# Reading a minibinder's interface with ClpB

Our target was the chaperone protein ClpB from Eubacteriales, possibly a single domain of it: MLKTSFRPEFLNRLDEIVFYRPLTKADLIKIIDLLIADLEKRLANRQLKVTVTDKAKEYIVETGSDPVYGARPLKRYIQSKVETLLARRIIADDAEPGSTLVIDKNEDGLFVR

We started from this 63-residue minibinder: PSLREIAREYFGPEGEEEGEEAVEAFEKGKDAAIAWVDKMAEKPYASLAFNFVLEVLDELANQ

Modelled complex:
Amino acid sequence: MLKTSFRPEFLNRLDEIVFYRPLTKADLIKIIDLLIADLEKRLANRQLKVTVTDKAKEYIVETGSDPVYGARPLKRYIQSKVETLLARRIIADDAEPGSTLVIDKNEDGLFVR
Amino acid sequence: PSLREIAREYFGPEGEEEGEEAVEAFEKGKDAAIAWVDKMAEKPYASLAFNFVLEVLDELANQ
């Protein structure tokens, strides 16, 4: 049975992880899920949840990853794009306690629904 | 705690300039605060800005 759990330190050391094969799209989506889960832990103290649609995950893989370096650019992409979108929404007072922030994709790119 | 006290705790002595910029932006209002977030994202400080926004909101919610 495949062990799929990543240790917490994985998110802090993504650029040091060596894979025996190039990362697949499915591998990158799993990494996105881990990065979003870590982000959601930081938001949990504020009673906020984060959901990312399948369209948004595919877009993040396509625009935020590199076939050669894989996961390292992805972490930086999420920090630059997703966290900034969330910060804007929180400042704009759209994030009520108990709400879920949904990251989606439209023709202009990523947005918070 | 005041916004300035929050910023001092968050940014520390080494981040005093960043803290003063953040305080000035947030005191001006939401539009300036959002502009500050965008500026930080352009200077690979997006996570730093995001976590500061969370810190401010946590402290204000406890008042």
């Amino acid at each position: 049975m495949l062990k799929t759990s990543f240790r917490p330190e994985f998110l802090n050391r993504l650029d040091e992880i060596v894979f025996y094969r190039p990362l697949t799209k499915a591998d990158l989506i799993k990494i996105i899920d881990l990065l979003i889960a870590d982000l959601e832990k930081r938001l949990a103290n504020r009673q906020l949840k984060v959901t990312v649609t399948d369209k948004a995950k595919e877009y993040i893989v396509e625009t935020g990853s590199d076939p050669v370096y894989g996961a390292r650019p992805l972490k930086r992409y999420i920090q630059s794009k997703v966290e900034t979108l969330l910060a804007r929404r929180i400042i704009a007072d759209d994030a009520e306690p108990g709400s879920t922030l949904v990251i989606d994709k439209n023709e202009d790119g990523l947005f918070v629904r | 705690p005041s916004l300035r006290e929050i910023a001092r705790e968050y940014f520390g002595p080494e981040g005093e300039e960043e803290g003063e910029e953040a305080v000035e932006a947030f005191e001006k209002g939401k539009d300036a605060a959002i502009a500050w977030v965008d500026k930080m994202a352009e200077k690979p400080y997006a996570s730093l800005a995001f976590n500061f926004v969370l810190e401010v909101l946590d402290e204000l919610a406890n008042q």

The site was mostly helical. The binder's third and fourth helices covered a largely nonpolar patch formed by target L39, L43, A87, I90 and I91, alongside the target's charged R42, R46, E83 and R88.

Nothing here was measured; every structure and outcome was computed. Each design was compared with the best so far, which we'll call the parent sequence.

## 1. F50R, L54I and L57A

With F50R, L54I and L57A, predicted affinity fell sharply. In the parent, these binder residues had covered target L39, L43, A87 and I90, among others. The variant could not be placed reliably. Adding charge and trimming a nonpolar surface may both have hurt, but we couldn't separate the replacements.

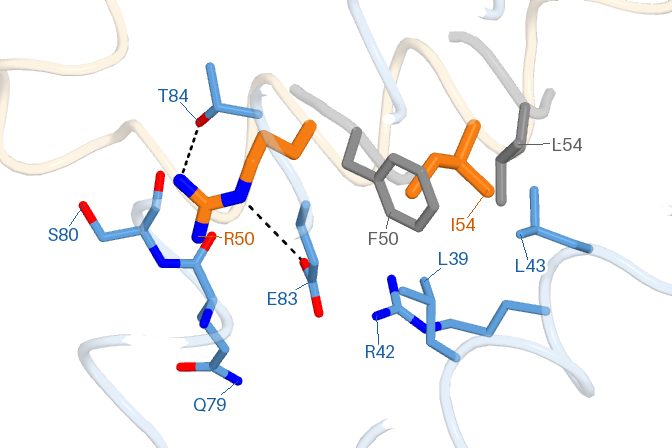
F50R and L54I near target L39, R42, L43 and E83, with old side chains gray, new ones orange and target residues blue. Throughout, dashed lines are the polar contacts of just the one model drawn; the text goes by what most predictions agree on, which may be fewer bonds.

## 2. K28E

We evaluated K28E, and this binder was predicted to bind about as strongly as the parent sequence, which we kept. Neither side chain made lasting contact with the target, probably explaining why reversing the charge mattered so little.

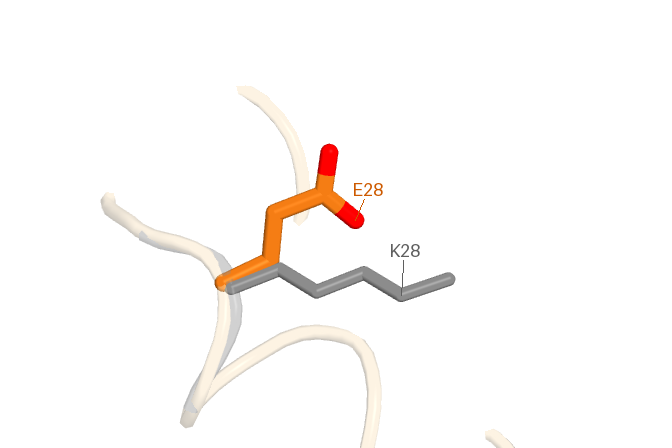
K28E, with no target residue close enough to draw.

## 3. I34R

The replacement I34R came out as affinity-reducing in the predictions. Like isoleucine, the arginine lay against target R88 and I91, but it brought a positive charge close to R88. Repulsion was the likely cost.

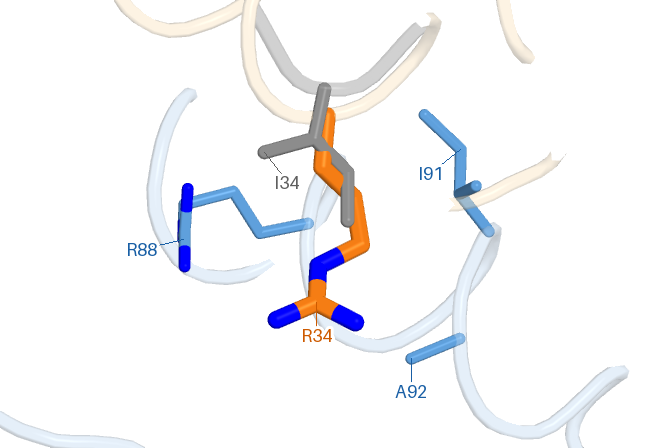
I34R beside target R88, I91 and A92.

## 4. L54F

With the parent sequence as the baseline, L54F lowered predicted affinity. Phenylalanine kept leucine's contacts with target L43 and R46, reached L48 and I90, and added a backbone hydrogen bond with R46. Those gains don't explain the loss; perhaps the ring fitted less comfortably.

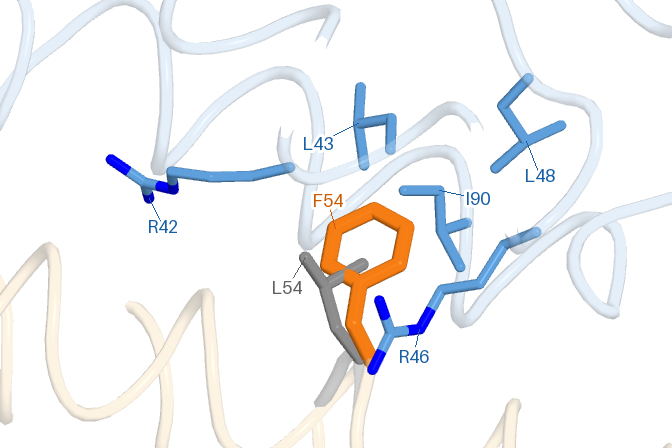
L54F among target L43, R46, L48 and I90.

## 5. N51D

With N51D, predicted affinity rose, and this design became the parent. Asparagine had hydrogen-bonded to target R42; aspartate, nearly the same shape but negatively charged, formed a salt bridge. Binder S47 also gained a hydrogen bond to R42. Matching that arginine's charge plausibly drove the improvement.

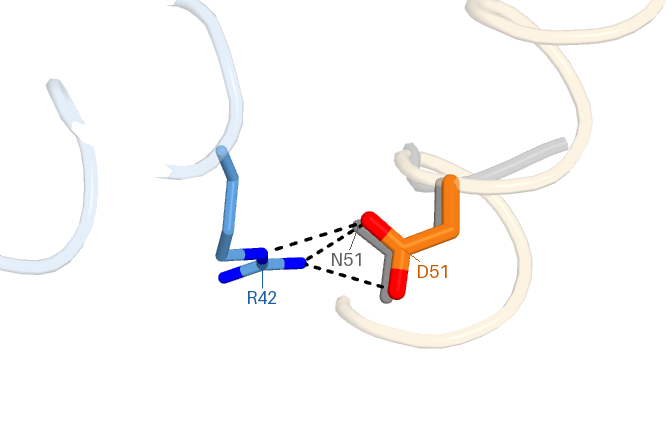
N51D beside target R42.

## 6. K30M, I34W and S47H

We evaluated K30M, I34W and S47H together, and predicted binding was far weaker than the parent's. Binder K30 had hydrogen-bonded to the backbone of target A92, I34 had nestled against R88, I91 and A92, and S47 had hydrogen-bonded to R42 and E83. No dependable binding arrangement emerged, so lost hydrogen bonds and added bulk remained only suspects.

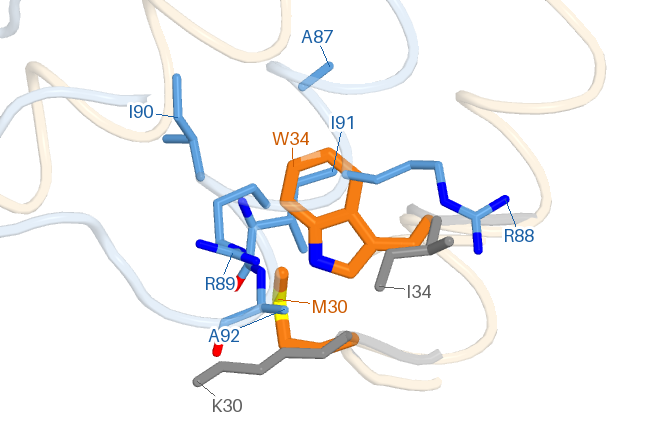
I34W and K30M, laid onto the earlier design's pose, near target R88, I91 and A92.

## 7. I34V, A41M and D58E

The combination I34V, A41M and D58E was predicted to be strongly affinity-reducing. It shortened the side chain facing target I91, enlarged the one against T84, and lengthened the acid paired with R46. Modest as these changes looked, the binder's position became uncertain, and we couldn't single out a cause.

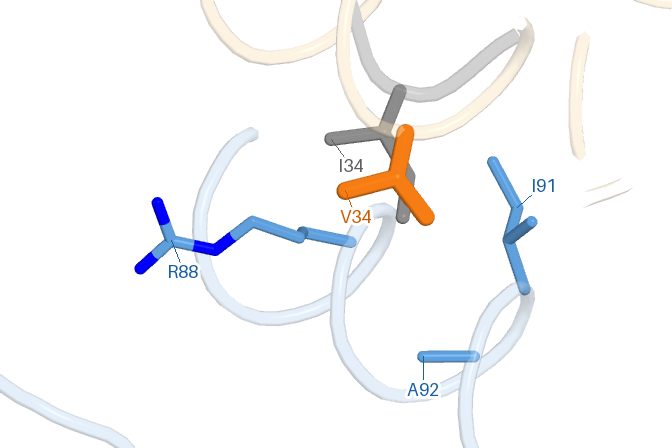
I34V near target R88, I91 and A92.

## 8. K28S, F50L and E59L

Against the parent sequence, K28S, F50L and E59L raised predicted affinity, and all three were carried forward. Binder positions 28 and 59 had no persistent target contact before or after. L50 kept phenylalanine's contacts with target E83 and A87 but gave up L39, R42, L43 and L86. Meanwhile, binder F26 regained contact with I91, and L54 settled against R46. The smaller residue may have let its neighbours seat better, though F50L was never tested alone.

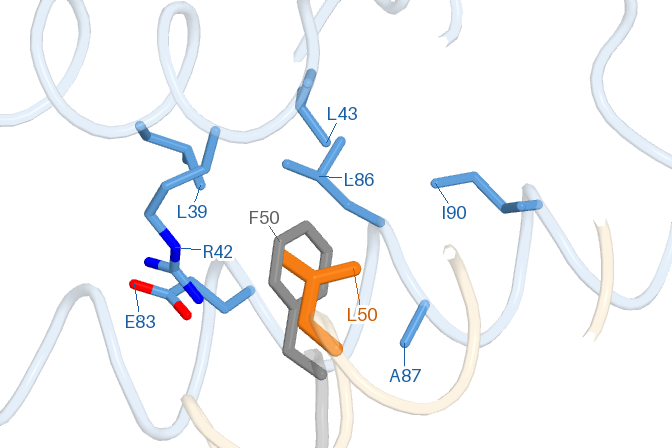
F50L among target L39, R42, L43, E83 and A87.

## 9. D58M

With D58M, predicted affinity stayed about where it was, and we kept aspartate. Methionine traded the salt bridge with target R46 for contact along N45 and R46. Either that compensated, or the bridge had contributed little.

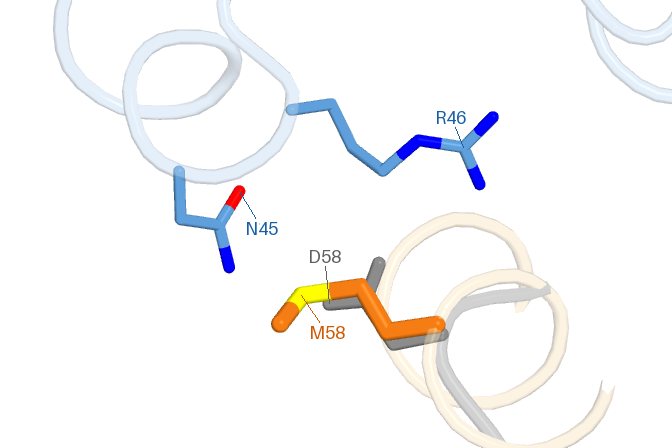
D58M beside target N45 and R46.

## 10. A46P

We evaluated A46P, and the binder was expected to bind about as well as the parent, which stood. Alanine had only grazed the target helix around Q79 and S80; proline rested against both. Proline often suits the start of a helix, which may explain the tolerance.

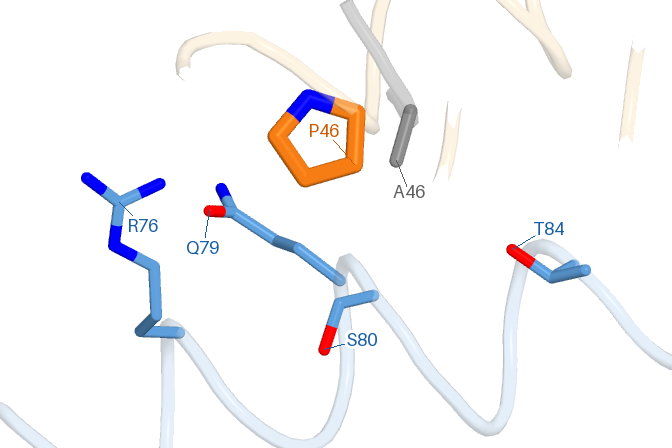
A46P near target Q79, S80 and T84.

## 11. L57Y

The predictions classed L57Y as affinity-reducing. Tyrosine retained leucine's contacts with target R46 and I90 and hydrogen-bonded to the backbone of A95 and E96. Target R46 also switched its salt bridge from binder D58 to E55. Accommodating the ring may have cost more than the new bonds returned.

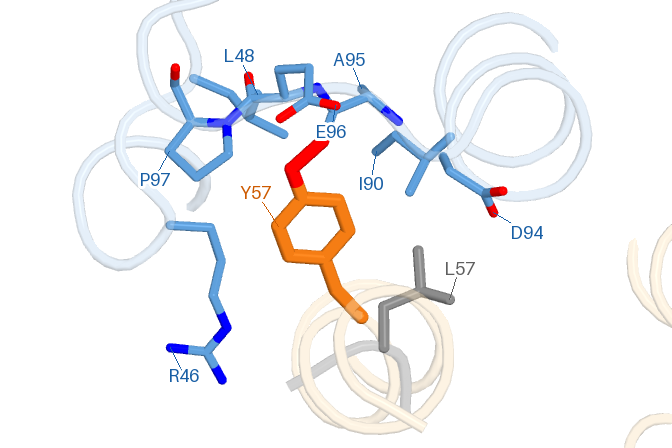
L57Y near target R46, I90, A95 and E96.

## 12. P44E

Relative to the parent sequence, P44E raised predicted affinity, giving us a new parent. Neither residue at this binder loop position consistently touched the target, and binder V37 and S47 actually lost contacts. The contacts didn't explain the gain; a more flexible loop or longer-range attraction to the target's arginines might.

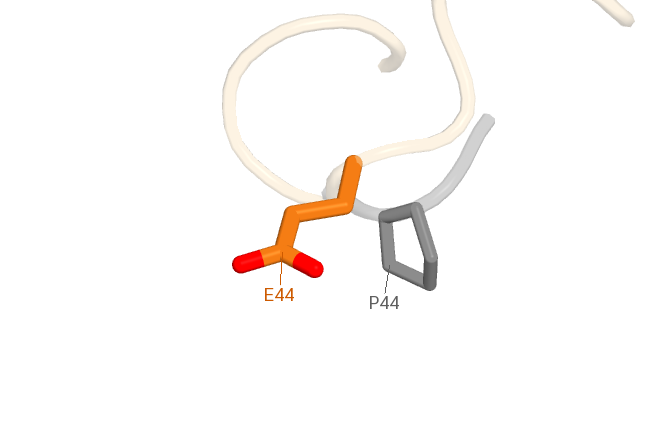
P44E, with no target residue near enough to show.

## 13. L54D

With L54D, predicted affinity fell. Aspartate still touched target L43 and R46, and even formed a salt bridge with R46. But it put a charge against nonpolar L43, and the bridge probably couldn't repay the loss of leucine's fit.

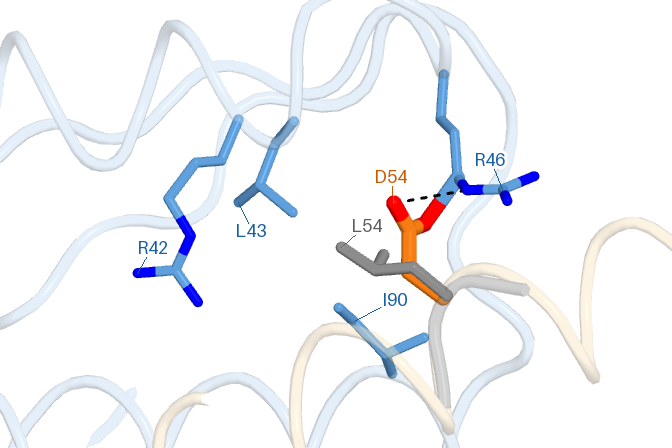
L54D near target L43, R46 and I90.

## 14. A33L, L50F and D51N

We evaluated A33L, L50F and D51N, and this binder was predicted to bind far more weakly than the parent. Binder L33 touched target I91 as alanine had, while F26 lost that contact. F50 reached L39 and R42 again, and N51 exchanged the R42 salt bridge for a hydrogen bond. Undoing earlier replacements probably contributed, though crowding around I91 could have too.

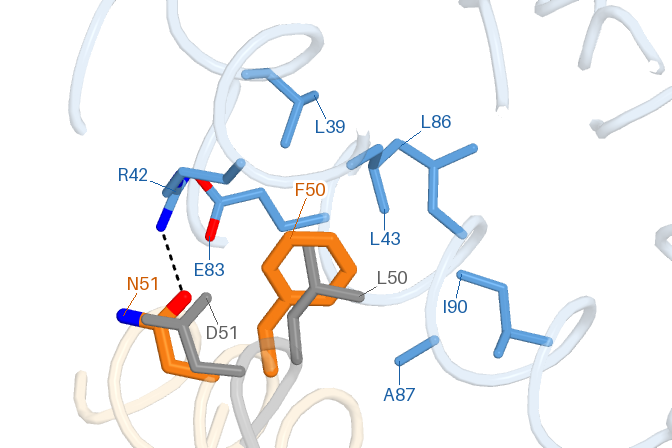
L50F and D51N near target L39, R42, E83 and A87.

## 15. A46Y, V53I and L54I

Together, A46Y, V53I and L54I proved affinity-reducing in the model. Binder Y46 leaned on target Q79 and S80, while I53 kept I91 but exchanged I90 for A87. I54 still met L43 and R46 but lost the backbone hydrogen bond with R46. Altered shape at 54 was a plausible, unproven cause.

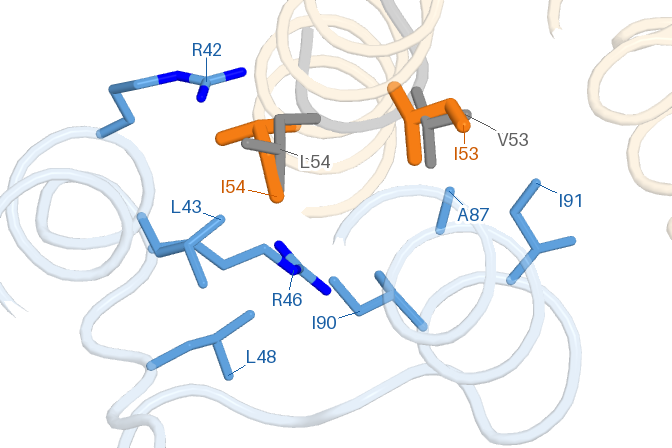
L54I and V53I near target L43, R46, A87, I90 and I91.

## 16. L54E

Taking the parent sequence as the baseline, L54E lowered predicted affinity. Glutamate stayed against target L43 and R46, but lost the backbone hydrogen bond and formed no salt bridge. As with aspartate, a charge seemed poorly suited to this spot.

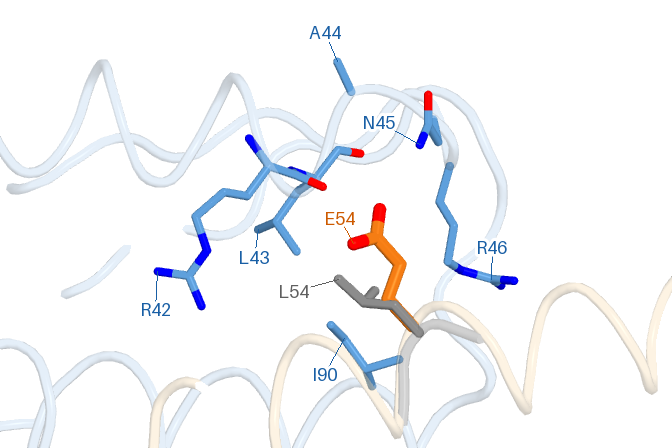
L54E near target L43, R46 and I90.

## 17. S47P, D51N and L60Q

With S47P, D51N and L60Q, predicted affinity dropped. Proline lacked serine's hydroxyl and lost the hydrogen bond to target E83, while binder N51 again gave up the R42 salt bridge. Binder Q60 merely brushed target D94, where leucine had made no regular contact. The lost polar interactions were the likeliest explanation, though we couldn't apportion blame.

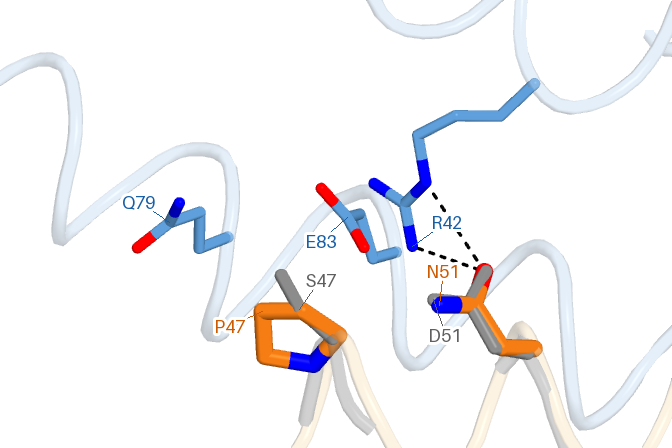
S47P and D51N beside target R42, Q79 and E83.

## 18. F26W, A41M and L54A

We evaluated F26W, A41M and L54A, and the binder was expected to bind far more weakly than the parent. Binder W26 retained contact with target I91, and M41 reached S80 as well as T84. A54, however, scarcely reached L43 and R46. Losing leucine's coverage may have mattered, but so might the bulk added elsewhere.

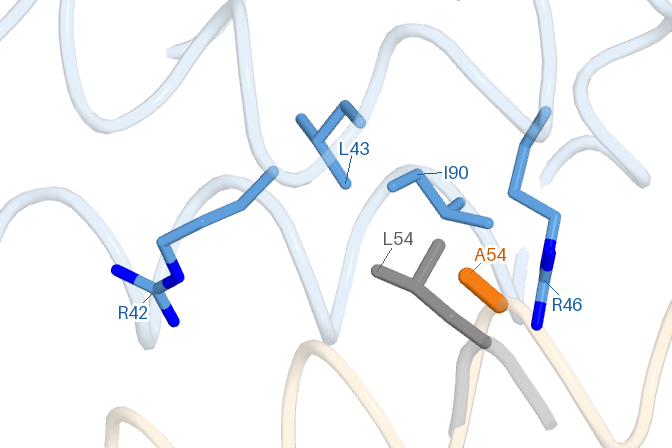
L54A near target L43, R46 and I90.

## What this target wanted

The best design was number 12, carrying K28S, P44E, F50L, N51D and E59L. It had a confidently modelled interface and was predicted to bind far better than the start.

Its sequence was: PSLREIAREYFGPEGEEEGEEAVEAFESGKDAAIAWVDKMAEKEYASLALDFVLEVLDLLANQ

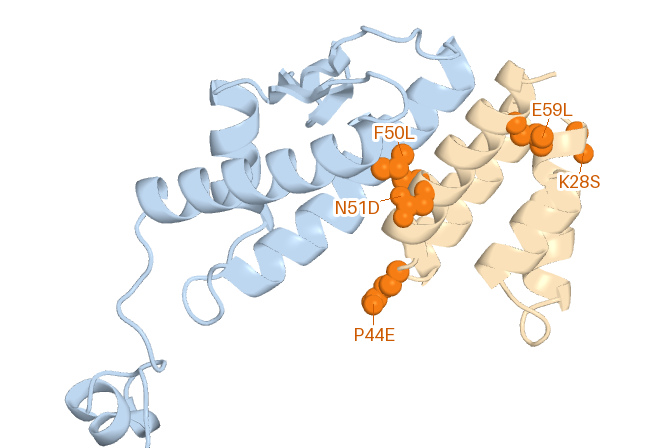
The whole final complex, with the target pale blue, the binder pale orange and side chains differing from the start as orange spheres.

The predictions favored a nonpolar face of moderately sized side chains. Binder L54 against target L43 and R46 was the clearest case, since aromatic and acidic replacements each did worse. Leucine also beat tyrosine at 57, against target I90, and was favored at 50, against E83 and A87, though only in combination. Binder F26, A33, I34 and V53 gathered around target I91, with V37 on A87 and A41 on T84.

Around that face, the predictions favored aspartate at binder 51, paired with target R42. The best design also kept binder S47 bonded to E83, D38 to R88, and K30 to A92 and D94, although none was tested alone. Binder positions 28, 46 and 58 each tolerated a replacement, and glutamate beat proline in the loop at 44.

What the predictions discouraged was positive charge beside target R88, acids against L43, and aromatic rings at binder 54 or 57, even when those rings added contacts.